Scientist: The target is a polymerase nucleotidyl transferase domain-containing protein, possibly just one domain: MPTDTLLDRFLTGLAPLAPVAVWAHGSLAGGDYREGRSDLDLIAVLDHPITARTVWRVALLHARLRAEPLADRLHCTYLTPDTAAGAERRHLTWAHERLFARPVTPVTRSELHTFGRVLHGAPPADVLPPVPDGELAAFVVRDQRDFWRPAVDRAALWERDVWVDLGLLTFARATVTLREGRLISKREALEALPGLGAPVEVVEDVRSRRYGDPAPPAEGWTARRARLTRDYLGAAIDALVARDG

The starting minibinder has 64 residues: MKTDYKPIFIAEVPSEGWKFVIGVDKDGELVASVKSSGEKLSEESFVSENQKFDEWEKRAKEAQ

Where do they meet?

Colleague: The binder's strands and helix cover a helical stretch of the target around V55, W56 and L60, flanked by R53, R64 and R66. Its third strand also reaches target strand residues W94 and L99, and target R90 sits in a nearby loop. These structures and all the outcomes are computed predictions, with no assay behind them.

Scientist: What happens with binder substitutions T3E, D25N and D27N?

Colleague: Together they are predicted to be helpful, and this candidate becomes the working design. Binder positions 25, in strand 2, and 27, in a loop, give up salt bridges to target R90. The binder's new E3 forms one, and its E29 switches from target R89 to R90. Acidic groups may be less crowded there, but no substitution is isolated.

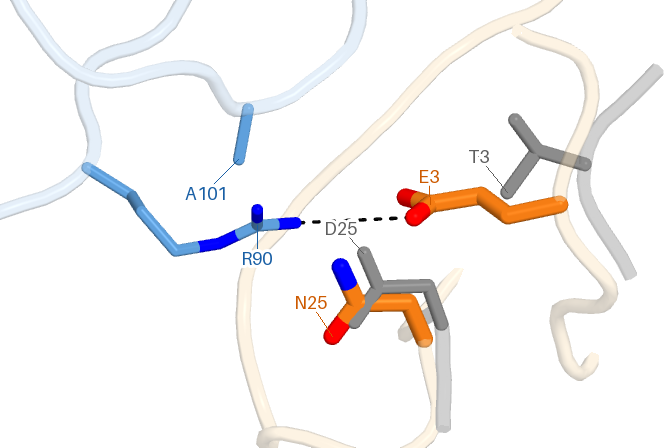
D25N and T3E with target R90 and A101, with old side chains gray, new ones orange and target residues blue. In every panel, a dashed line is a polar contact in that particular model; the text counts only contacts that most of the models share.

Scientist: How about L41I with F53Y?

Colleague: That candidate is predicted to bind far worse. Binder loop residue L41 only grazes the target, while F53, on the helix, rests against target A52, R53 and W56. An added hydroxyl might fit poorly there, but the candidate has no reliable pose to inspect.

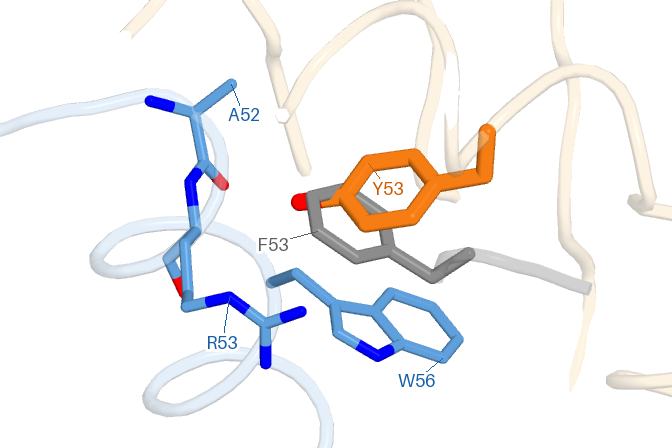
F53Y laid onto the earlier design's pose, with target A52, R53 and W56.

Scientist: And A11L with A32M?

Colleague: The pair is predicted to be very harmful. In the working design, A11 in strand 1 touches target W56, and A32 in strand 3 makes a backbone hydrogen bond with target L99. Larger side chains may prevent that close approach, though the new contacts are uncertain.

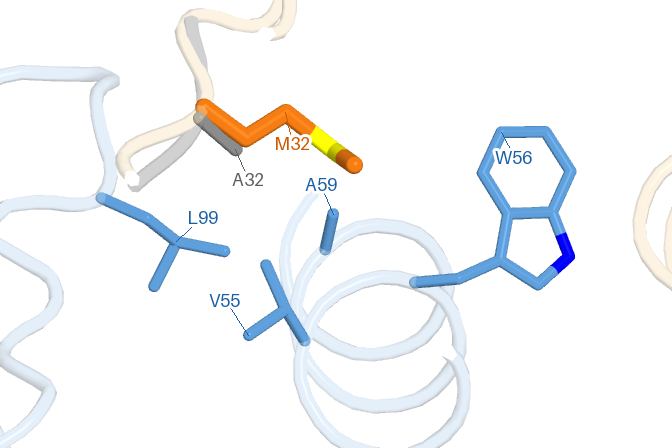
A32M with target V55, W56, A59 and L99.

Scientist: What do K2Q and F46V do?

Colleague: Predicted binding is better, and both carry forward. Valine on the binder helix keeps phenylalanine's contacts with target L60 and R64. Binder position 2 loses a faint touch on target R98, and binder W18 comes away from target A63 and R66. These contacts don't explain the gain.

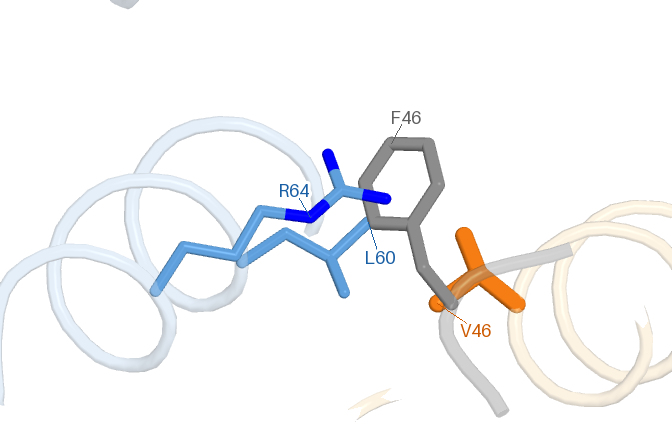
F46V with target L60 and R64.

Scientist: What about Q2P, V31I and D54I?

Colleague: This candidate is predicted to bind much worse, with no dependable placement. Binder Q2 has no steady partner, but V31 lies against target F100 and D54 forms a salt bridge with target R53. Isoleucine cannot keep that bridge, which is one possible cause.

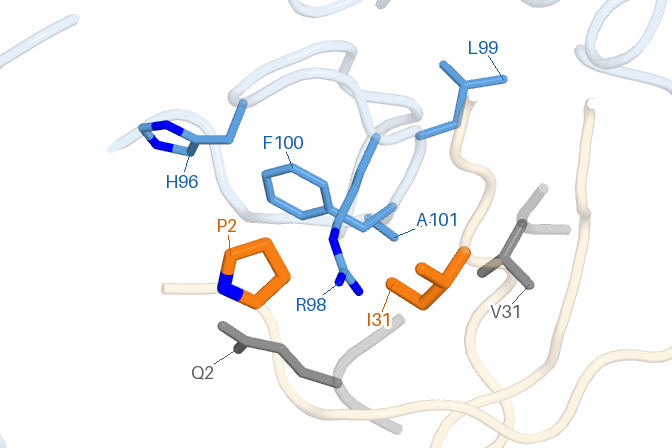
V31I and Q2P with target H96, R98, L99, F100 and A101.

Scientist: And E3H with I22F?

Colleague: They are predicted to be strongly harmful. Binder E3 by now only brushes target R90, whereas I22, in strand 2, sits against target V55 and W56. A ring may be too bulky there, though the modelled complex is too uncertain to confirm it.

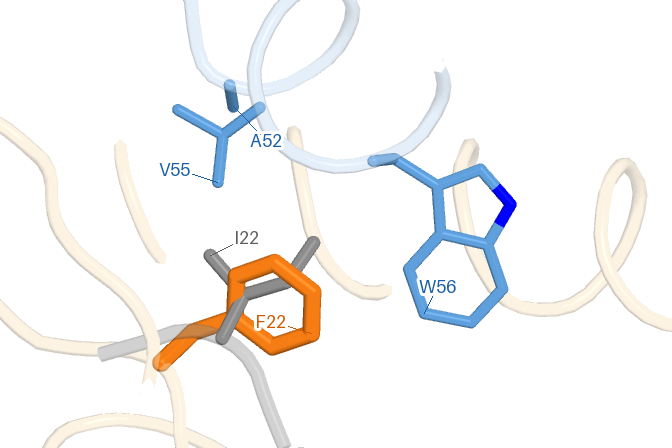
I22F with target A52, V55 and W56.

Scientist: How do V34E and N50F fare?

Colleague: Predicted binding is far worse, and no clear pose emerges. Binder V34 touches target A59, A63 and W94, a nonpolar patch where burying a charge could be costly. Binder N50 hydrogen-bonds to target W56, which a phenylalanine side chain cannot do. Either change could be responsible.

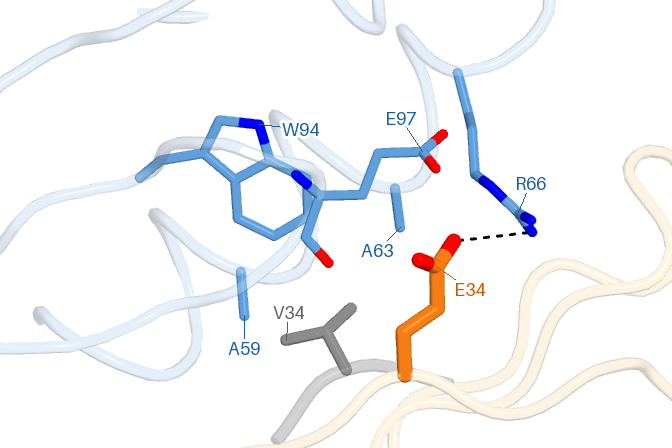
V34E with target A59, A63, R66, W94 and E97.

Scientist: What of Q2S, E29H and E43F?

Colleague: The combination is predicted to be very harmful, leaving the binder's placement unresolved. Binder Q2 and E43 lack steady contacts in the working design, while E29 touches target A101 and forms a salt bridge with R90. Losing that charge pair is a plausible, unproven cause.

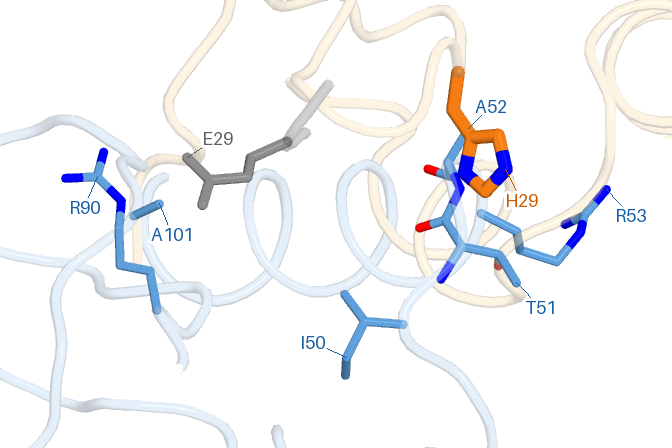
E29H laid onto the earlier design's pose, with target residues including R90 and A101.

Scientist: And E49L alone?

Colleague: It is predicted to be helpful and joins the working design. This binder helix position touches target W56 before and after, and leucine probably suits the indole ring better than a charged group does. Elsewhere, binder W18 regains target A63 and R66, and binder V34 adds a backbone hydrogen bond with target E97. Binder A11 and F20 lose contact with target W56 and A59, respectively.

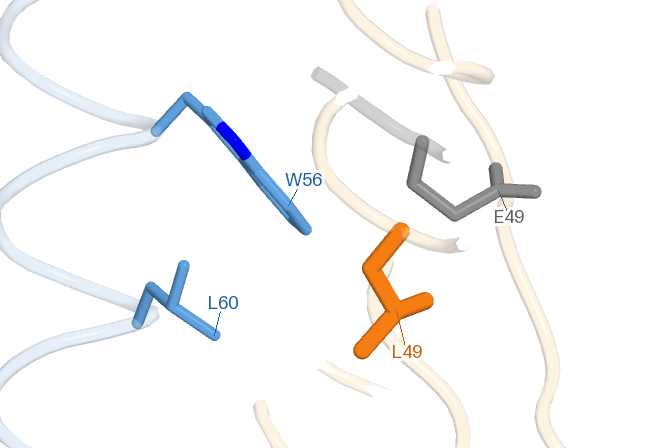
E49L with target W56 and L60.

Scientist: What about W18F with E29D?

Colleague: They are predicted to be harmless, with no clear gain, so neither is kept. The smaller ring still reaches target A63 and R66, and the shorter acid still pairs with target R90. A few added contacts, including a hydrogen bond from binder S36 to target R66, bring no evident advantage.

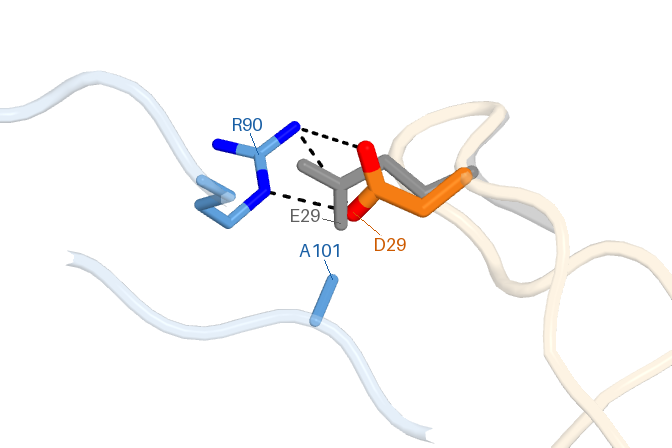
E29D with target R90 and A101.

Scientist: And F9Y with E43D?

Colleague: Predicted binding is about the same, and the working design stands. Either ring at binder position 9 meets target W56. Binder E43 forms a salt bridge with target R64 in the current model, and aspartate preserves it.

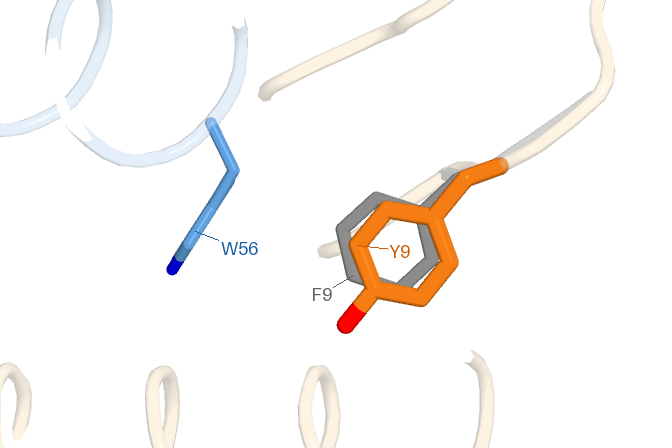
F9Y with target W56.

Scientist: What happens with F20L, V34K and N50Y?

Colleague: The candidate is predicted to bind far worse and has no trustworthy pose. Binder F20 spans target W56, L60 and A63, while binder V34 nestles against target A59 and W94, where lysine's charge may be unwelcome. Tyrosine could also disrupt binder N50's hydrogen bond to target W56. The effects cannot be separated.

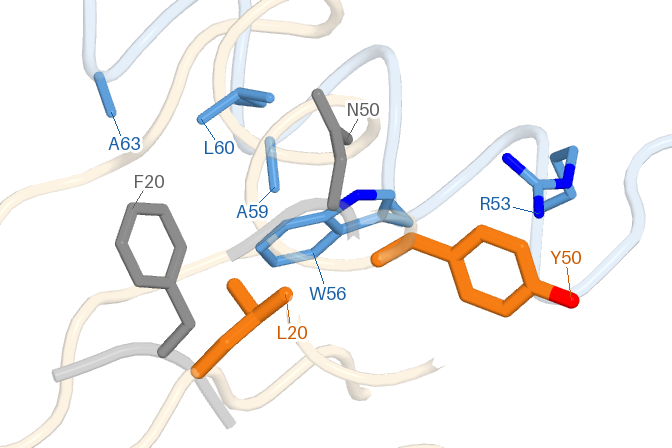
N50Y and F20L laid onto the earlier design's pose, with target R53, W56, A59, L60 and A63.

Scientist: How about L41D with N50R?

Colleague: These are predicted to be very harmful. Binder D41 gains a salt bridge to target R64, but R50 touches target W56 without asparagine's hydrogen bond. Binder F9, F20 and V34 also lose target W56, A63 and W94, respectively. The new charge pair apparently cannot offset those losses.

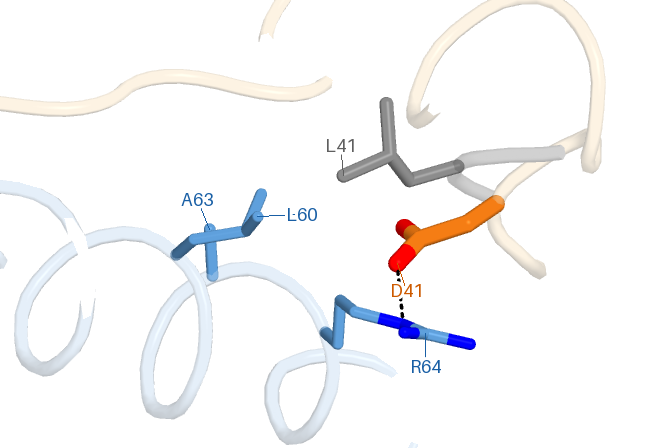
L41D with target L60, A63 and R64.

Scientist: What does F20I do alone?

Colleague: It is predicted to be harmless but no better, so it isn't kept. Isoleucine in strand 2 retains target W56 while giving up L60 and A63, suggesting that this position does not require a ring.

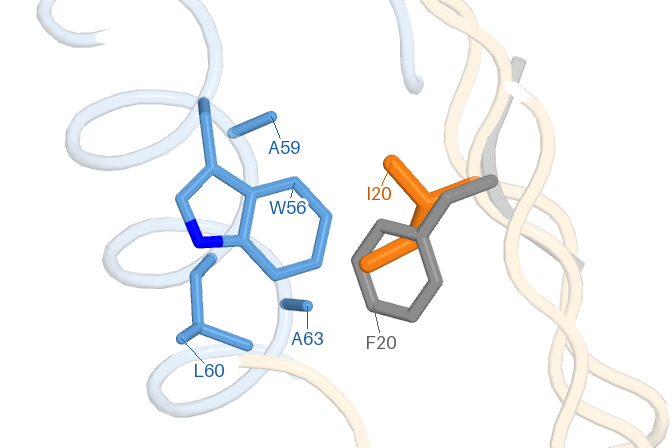
F20I with target W56, A59, L60 and A63.

Scientist: And F20Y?

Colleague: That candidate is predicted to bind worse. Tyrosine keeps target W56 and A63 but loses L60. Since isoleucine loses L60 without penalty, the likelier problem is a hydroxyl in nonpolar surroundings.

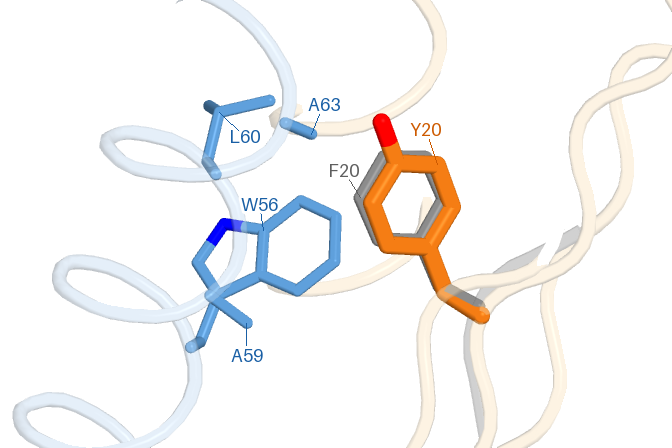
F20Y with target W56, A59, L60 and A63.

Scientist: Which design is best overall?

Colleague: The one carrying K2Q, T3E, D25N, D27N, F46V and E49L. It has a confidently modelled interface and is predicted to bind far better than the start: MQEDYKPIFIAEVPSEGWKFVIGVNKNGELVASVKSSGEKLSEESVVSLNQKFDEWEKRAKEAQ

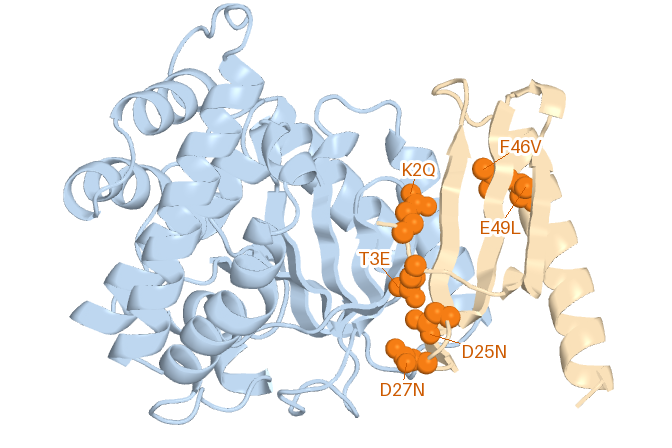
The final complex, with the target pale blue, the binder pale orange and side chains that differ from the start as orange spheres.

Scientist: So what does this target want from a binder?

Colleague: The predictions favor surrounding target W56 with nonpolar side chains at binder positions 9, 20, 22, 49 and 53, alongside a hydrogen bond from N50. Leucine at 49 is the only gain traced to a single substitution. Position 9 tolerates tyrosine, whereas 20 prefers phenylalanine or isoleucine.

The favored design also keeps compact A32 and V34, whose backbones pair with target L99 and E97, and an aromatic residue at 18. Around the rim, binder acids at 29 and 43 meet target R90 and R64, while those at 54 and 57 meet target R53.

The predictions argue against tyrosine at binder position 20. More tentatively, because these substitutions come in groups, they disfavor extra bulk at 11, 22, 32 or 53, a charge at 34, large replacements for N50, and removing the acids at 29 or 54.